User: How does this 90-residue minibinder sit on its target, the ethyl tert-butyl ether degradation protein EthD?

Target: MLTRTAIYEGTVRDGRDEEFFRRVRDELEPFWRRFPGVTAVRVQRLVSKDADARPIAMILEMDFPDQAALDACLASSIRPESHAATEAVMQMFDGRFYHLVSAAHGLDVAG

Starting design: GLRERAREIGRPVVIEDFLEMIEALGRLAEASGDEERAAELKAMAEEAFARYIRSLPGLSEEEKEEYAREASEMVEEFFREILERIRRRR

Modelled complex:
């Protein structure tokens, strides 16, 4: 399993946190649900961080069964189609976002 | 490379998504092991990038032509290497 993670490094403009996450939910999540080959999407709002860590406002994770599924998604036109909505929502965000891809396996816990 | 060139013209994050799309099409072409499929994916990459360049605001027609020519050369070289690897595996 591969997970593609988008790190939104930066800050949401003062007083706009709730509007920002509302627009993510209403305007961006509908696109992310349509990404081909994706098996799970996790939209994560930071609750806390270590004092010396970089500011991060949001983490987006998408799971794919293998490299071929991920590449089919990255080759799709759905991502460019989402760009206008993304740019509009990101006007409230001072920073940048970037992507990481990781190979993942789960550990069973509590038995 | 291509990402560095796109940044020199001051384009937003959107250019990175197109470059990532081109690279993903290349990986799909190589994984297919099929020259016809690779040629189809190359054509998709060329078309997508050309449409993106034509849509860019703030560039003169001369700048669009120059950038499009450089991007086409990069896609051509990138897929040429992929096609050579496919042919060697037959």
């Amino acid at each position: 399993m591969l997970t593609r993670t988008a790190i939104y490094e930066g800050t949401v403009r003062d007083g706009r946190d709730e509007e920002f996450f509302r627009r993510v939910r209403d305007e961006l999540e509908p696109f992310w649900r349509r990404f081909p080959g994706v098996t799970a999407v996790r939209v994560q709002r930071l609750v806390s961080k270590d004092a010396d860590a970089r500011p991060i406002a949001m983490i987006l994770e998408m799971d794919f069964p293998d490299q071929a599924a991920l590449d089919a998604c990255l080759a799709s036109s759905i991502r460019p189609e989402s760009h206008a909505a993304t740019e509009a929502v990101m006007q409230m965000f001072d920073g940048r976002f970037y992507h990481l891809v990781s190979a993942a396996h789960g550990l069973d816990v509590a038995g | 490379g291509l990402r560095e060139r796109a940044r020199e013209i001051g384009r937003p994050v959107v250019i990175e998504d197109f470059l990532e799309m081109i690279e993903a099409l290349g990986r799909l072409a190589e994984a297919s092991g099929d020259e016809e499929r690779a040629a189809e994916l190359k054509a998709m990459a060329e078309e997508a990038f050309a449409r993106y360049i034509r849509s860019l605001p703030g560039l003169s027609e001369e700048e669009k032509e120059e950038y499009a020519r450089e991007a086409s050369e990069m896609v051509e070289e990138f897929f040429r290497e992929i096609l050579e690897r496919i042919r060697r595996r037959r």

Model: Its second helix lies against a mostly helical patch. Binder M21, A24, L25 and L28 cover target D71, L74 and A75, while binder V13, V14 and F18 meet target F97, H83 and P80, respectively. Salt bridges link binder D17 to target R79, binder E20 to target R4 and R79, and binder R27 to target D71.

All structures and binding changes here are a model's predictions, not laboratory measurements. Each trial edits the best design so far, called the reference.

User: What does F18M+L25K+R27Y do?

Model: It makes the design less likely to bind, by the model, so the reference stays. No reliable pose emerges. Losing the salt bridge to target D71 may hurt, as may putting a charged lysine beside target A75, but the edits cannot be separated.

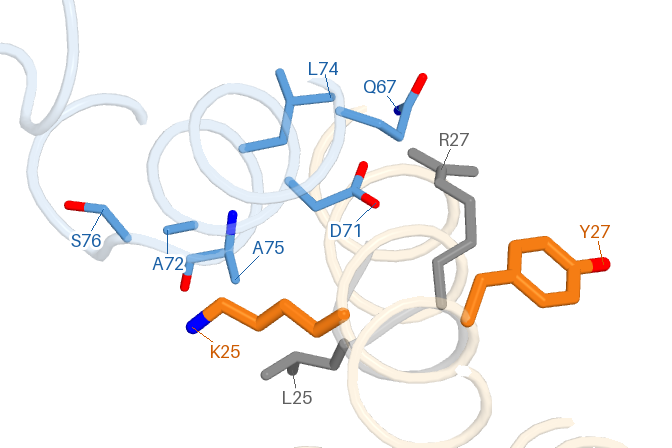
L25K and R27Y are overlaid on the earlier pose near target D71, L74 and A75, with old side chains gray, new ones orange and target residues blue. Throughout, dashed lines are the polar contacts of just the one model drawn; the discussion ignores those that don't recur across predictions.

User: And E73R?

Model: Predicted binding is about the same, and the edit is not kept. This position in the binder's fourth helix makes no lasting contact with the target, whichever charge it carries.

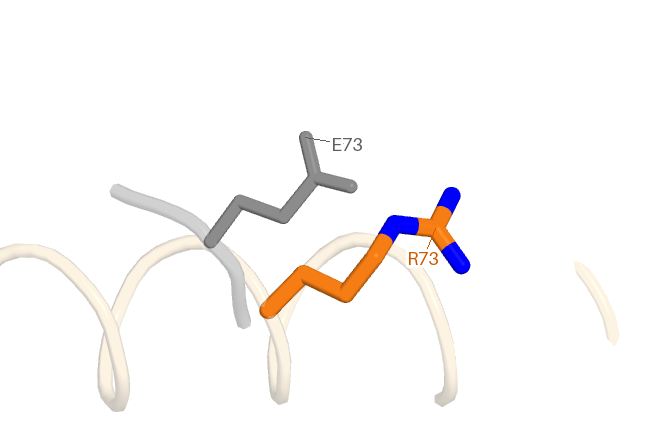
E73R is shown with no target residue close enough to draw.

User: What about M21Q?

Model: By the model, this design is more likely to bind, and it becomes the reference. Methionine rested on target L74 and A75. Glutamine still lies against A75 and adds hydrogen bonds to the backbone of target A75 and S76. Its amide probably satisfies exposed backbone groups where the target helix gives way to a loop, which methionine cannot do.

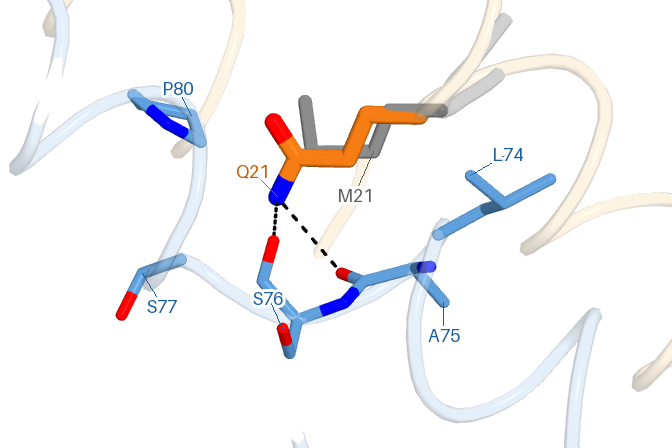
M21Q is shown beside target L74, A75, S76, S77 and P80.

User: How does L28V+Y52M+P57Y fare?

Model: The model finds it far less likely to bind, and it is dropped. Binder L28 touched target D71, while Y52 in the binder's third helix and P57 in the following loop had no steady partners. The variant cannot be placed with confidence, so contacts do not explain the loss.

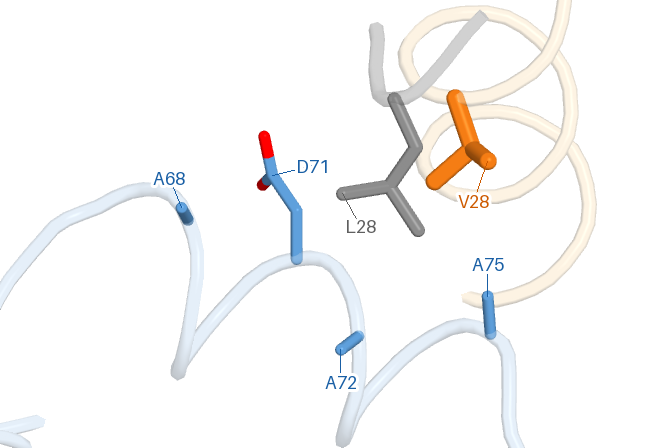
L28V is shown near target A68, D71, A72 and A75.

User: And L25I+L28V+M44D+E84R?

Model: Binding is more likely, by the model, and all four edits carry forward. Binder I25 and V28 keep the leucines' contacts with target A75 and D71. In the third helix, D44 gains a backbone hydrogen bond with target S77, where methionine had no steady contact, and binder Q21 now bonds to S77 too. Binder A24 leaves target D71, and binder position 84 remains uninvolved. The bonds to S77 may explain the gain, though no edit is isolated.

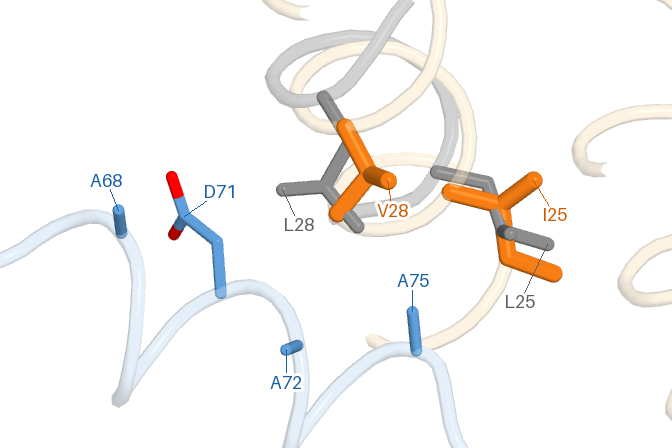
L28V and L25I are shown with target A68, D71, A72 and A75.

User: What happens with R11Y+D17N+Q21I+R37E?

Model: The predicted chance of binding falls sharply, so the reference stands. Binder loop residue 11 loses its salt bridge to target E87, and N17 trades target R79 for hydrogen bonds to target R4 and H99. Binder I21 leans on target L74 but cannot make glutamine's hydrogen bonds, and E37 loses a faint touch on target A72. The pose shifts, perhaps because several polar anchors go at once.

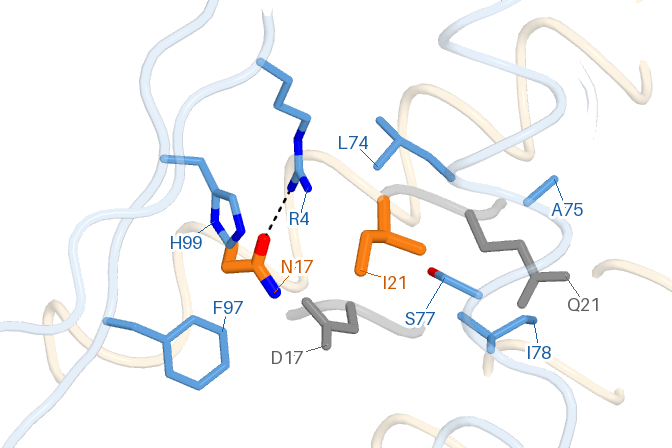
Q21I and D17N are shown among target R4, L74, A75, S77 and H99.

User: And R11K+V14A+E20N+L41A?

Model: This variant is far less likely to bind, by the model, and is discarded. Its pose is uncertain. In the reference, binder R11 pairs with target E87, V14 rests on target H83 and L41 grazes target A75. Binder E20 pairs with target R4 and R79, so removing its charge is one plausible cause.

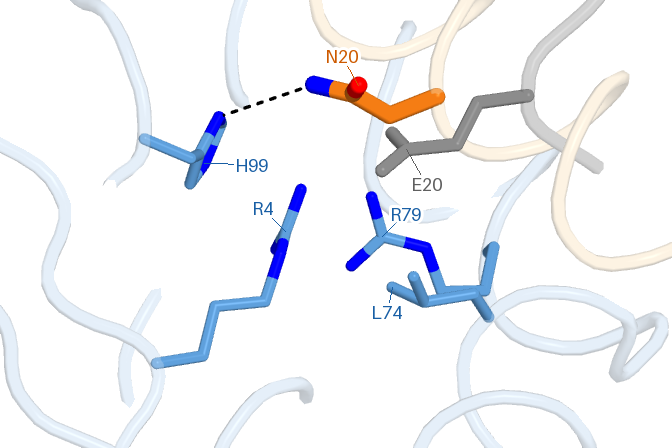
E20N is shown near target R4, L74, R79 and H99.

User: What does R27V do alone?

Model: It leaves the design far less likely to bind in the model, so arginine stays. Valine still touches target D71 but cannot form the salt bridge. Binder Q21 and D44 also lose their hydrogen bonds to target S77, suggesting that the charge pair helps seat the wider interface.

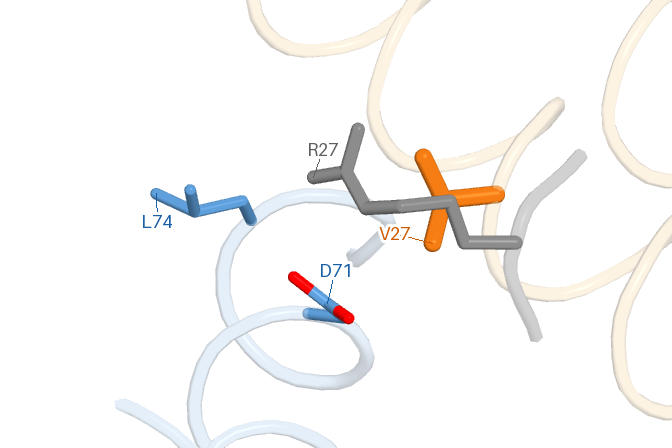
R27V is shown beside target D71 and L74.

User: How about Q21Y+I25Y+R27Y?

Model: Modelled binding becomes far less likely, and nothing is kept. The edits replace the binder's hydrogen bonding partner for target A75, S76 and S77, a compact contact on A75, and the charge facing target D71. The rings may be too bulky here, but there is no dependable pose to confirm that.

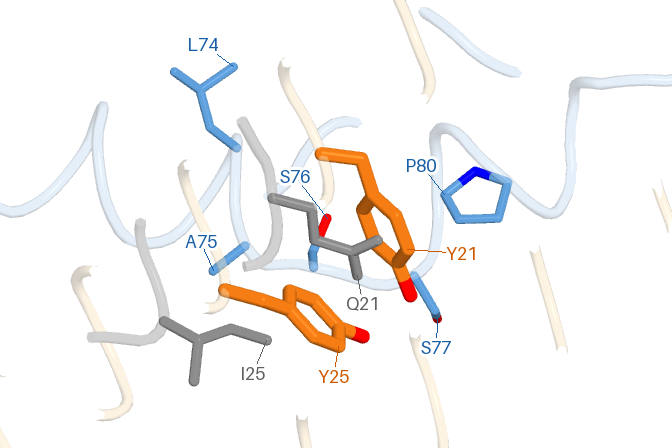
Q21Y and I25Y are shown near target L74, A75, S76, S77 and P80.

User: And D17E+I25A+V28L+Y52M?

Model: The model rates this far less likely to bind, leaving the reference unchanged. Binder E17 swaps the salt bridge with target R79 for a hydrogen bond to target H83, and M52 gives up a hydrogen bond to target E87 to lie on target P80 and H83. Binder A25 hardly reaches target A75, while L28 touches target A72 as well as D71. Binder Q21 and D44 both let go of target S77, so the altered sizes may seat the helix less well.

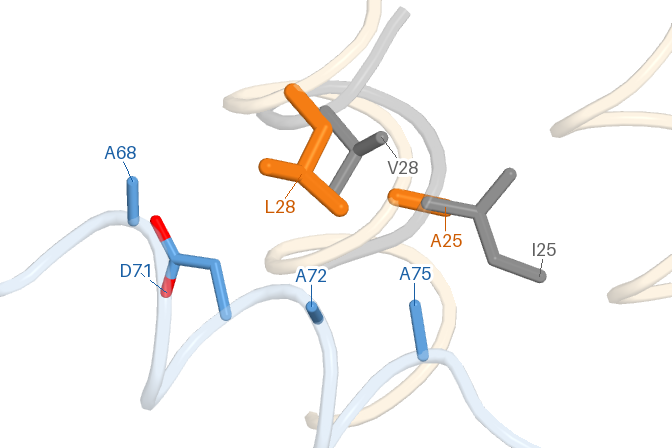
V28L and I25A are shown with target A68, D71, A72 and A75.

User: What comes of Q21M+V28L+D44Q?

Model: It is far less likely to bind, by the model, and is set aside. Binder M21 still touches target A75 and P80, and L28 still meets target D71, but the hydrogen bonds from binder positions 21 and 44 disappear. This agrees with the earlier gain from M21Q alone, although the other edits may contribute.

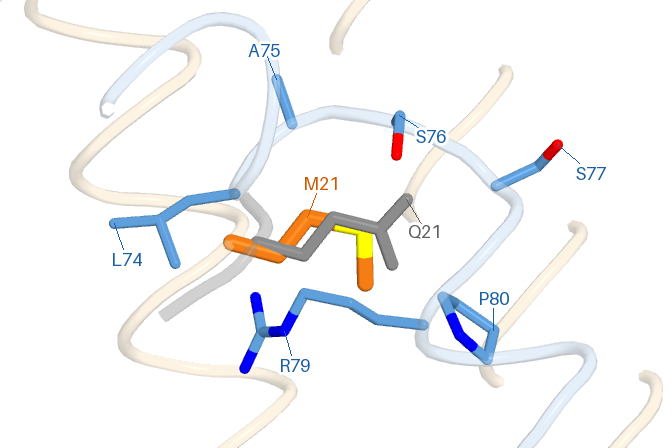
Q21M is shown beside target A75, S76, S77 and P80.

User: And D17I+A24L+R27H?

Model: The prediction is that binding is far less likely, so the reference holds. No trustworthy pose results. The edits remove the binder's charged partners for target R79 and D71 and enlarge an alanine that sits against target L74 and A75. Either lost attraction or crowding could be responsible.

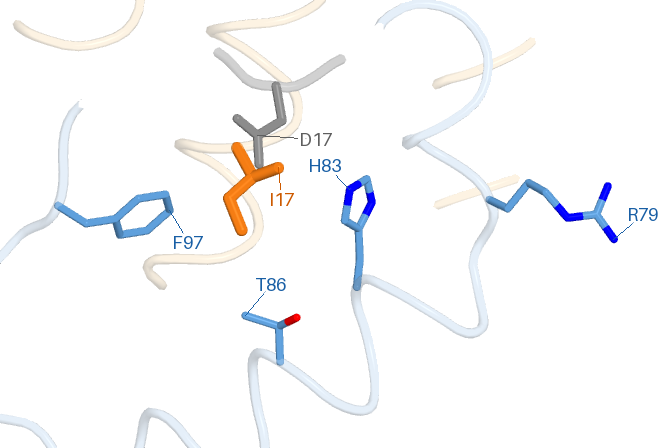
D17I is shown near target R79, H83, T86 and F97.

User: What about R11E+E20D+I25V?

Model: By the model, it is far less likely to bind, and it is not adopted. Binder E11 puts a negative charge near target E87, probably turning attraction into repulsion. The shorter D20 keeps target R4 but loses target R79 and L74. Binder V25 still rests on target A75.

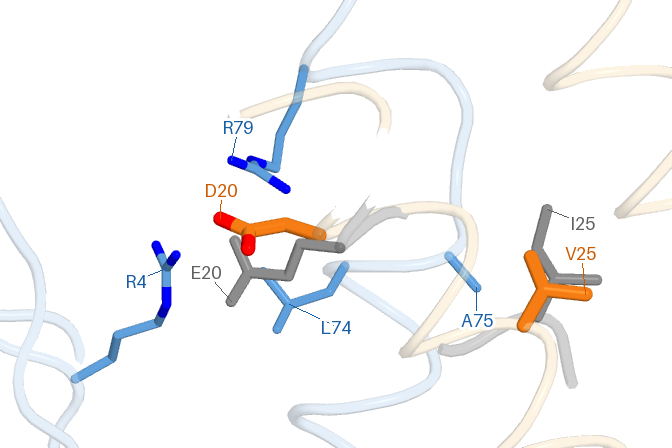
E20D and I25V are shown with target R4, L74, A75 and R79.

User: How does D17E+K42L+L56T do?

Model: It is more likely to bind, by the model, and becomes the reference. Binder E17 again exchanges its salt bridge to target R79 for a hydrogen bond to target H83. Binder positions 42 and 56 have no stable contact before or after, and D44 loses its bond to target S77. These contacts do not readily explain the gain.

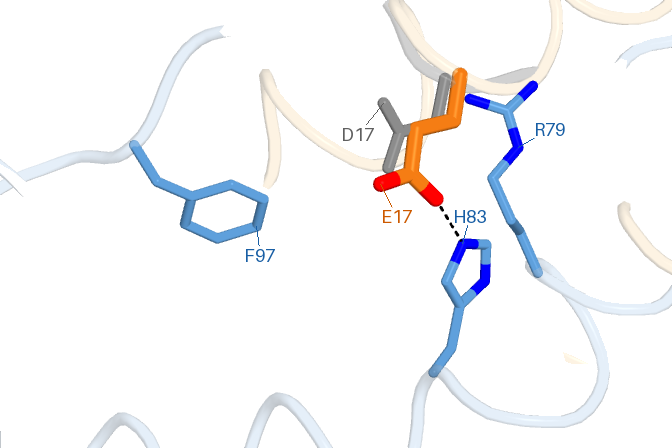
D17E is shown beside target R79, H83 and F97.

User: And E20D+V28I+L41Q+A48L?

Model: Binding is predicted to be less likely, so these edits are left behind. This time binder D20 keeps its salt bridges to target R4 and R79, but it again loses target L74. Binder I28, Q41 and L48 retain their predecessors' contacts with target D71, A75 (faintly) and P80. Binder V13 gains contact with target T86 and E87, while binder Y52 loses E87. The losses may outweigh the gains.

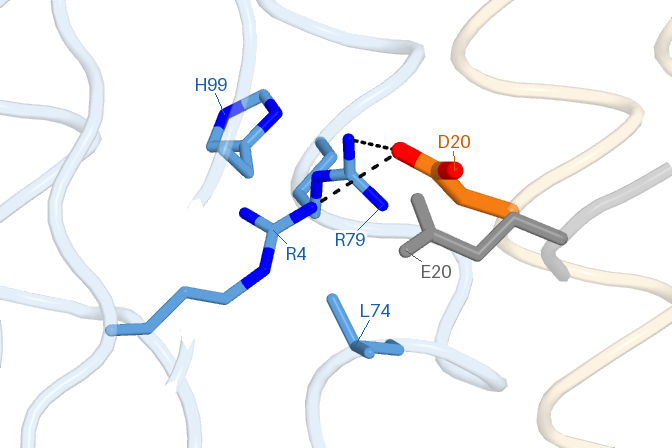
E20D is shown near target R4, L74, R79 and H99.

User: What does I9V+Y52M+P57M do?

Model: The model makes this design more likely to bind, and it is the new reference. Binder M52 gives up tyrosine's contact and hydrogen bond with target E87, keeps target H83 and adds target P80. In the binder's loop, M57 reaches E87, where proline had no steady contact, and T56 gains a hydrogen bond to H83. Position 9, in the binder's first helix, stays off the interface. Y52M also appeared in two losing trials, so its value may depend on its neighbours.

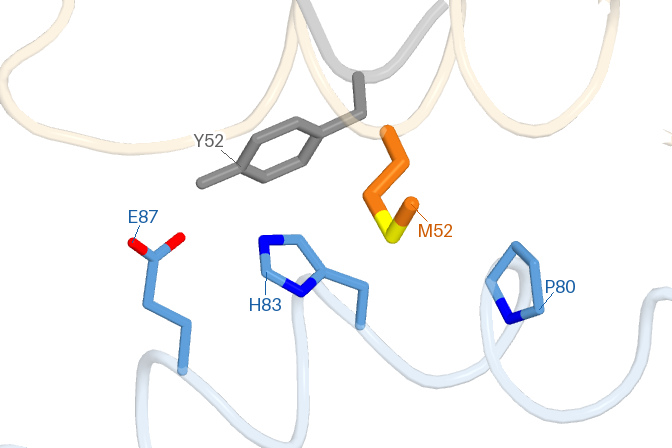
Y52M is shown with target P80, H83 and E87.

User: And S55A?

Model: The design is about as likely to bind as before, by the model, so serine stays. At the end of the binder's third helix, it only brushes target H83, A84 and E87, and alanine brushes E87 alone. Such light contacts seem to matter little.

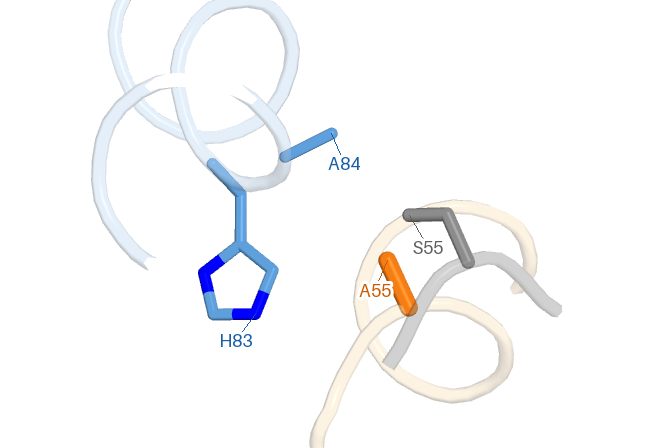
S55A is shown near target H83 and A84.

User: Which design is best overall?

Model: The one carrying I9V+D17E+M21Q+L25I+L28V+K42L+M44D+Y52M+L56T+P57M+E84R. By the model, it is far more likely to bind than the start, and its interface is confidently predicted.

Final design: GLRERAREVGRPVVIEEFLEQIEAIGRVAEASGDEERAAELLADAEEAFARMIRSTMGLSEEEKEEYAREASEMVEEFFREILRRIRRRR

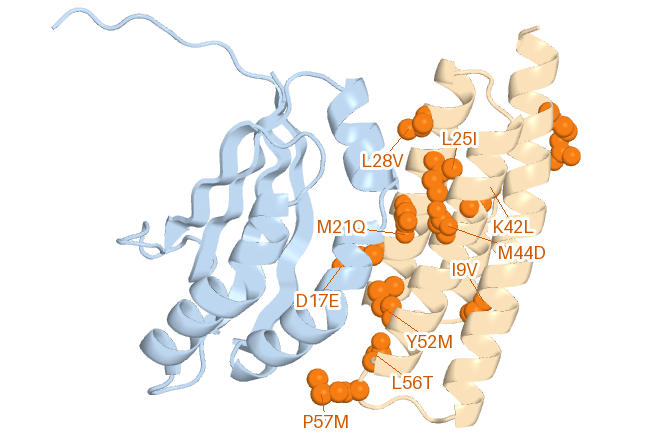
The final complex shows the target in pale blue and the binder in pale orange, with side chains that differ from the start as orange spheres.

User: What does this target want from a binder?

Model: The predictions favor a helix with polar anchors around compact nonpolar contacts. Single edits give the clearest support to binder Q21, which hydrogen bonds to target A75, S76 and S77, and binder R27, which pairs with target D71. Combined edits also point to binder E20, long enough to touch target L74 while pairing with target R4 and R79.

Between these anchors, the predictions favor small or branched side chains, with binder A24, I25 and V28 covering target L74, A75 and D71. Binder A48, M52 and M57 extend the packing across target P80, H83 and E87, and T56 offers H83 a hydrogen bond, though none of these is tested alone.

They disfavor nonpolar or aromatic replacements at binder position 21 and the loss of arginine at 27. On the weaker evidence of combined edits, they also disfavor shortening or neutralizing binder E20, adding bulk at binder positions 24, 25 or 28, and placing a negative charge beside target E87.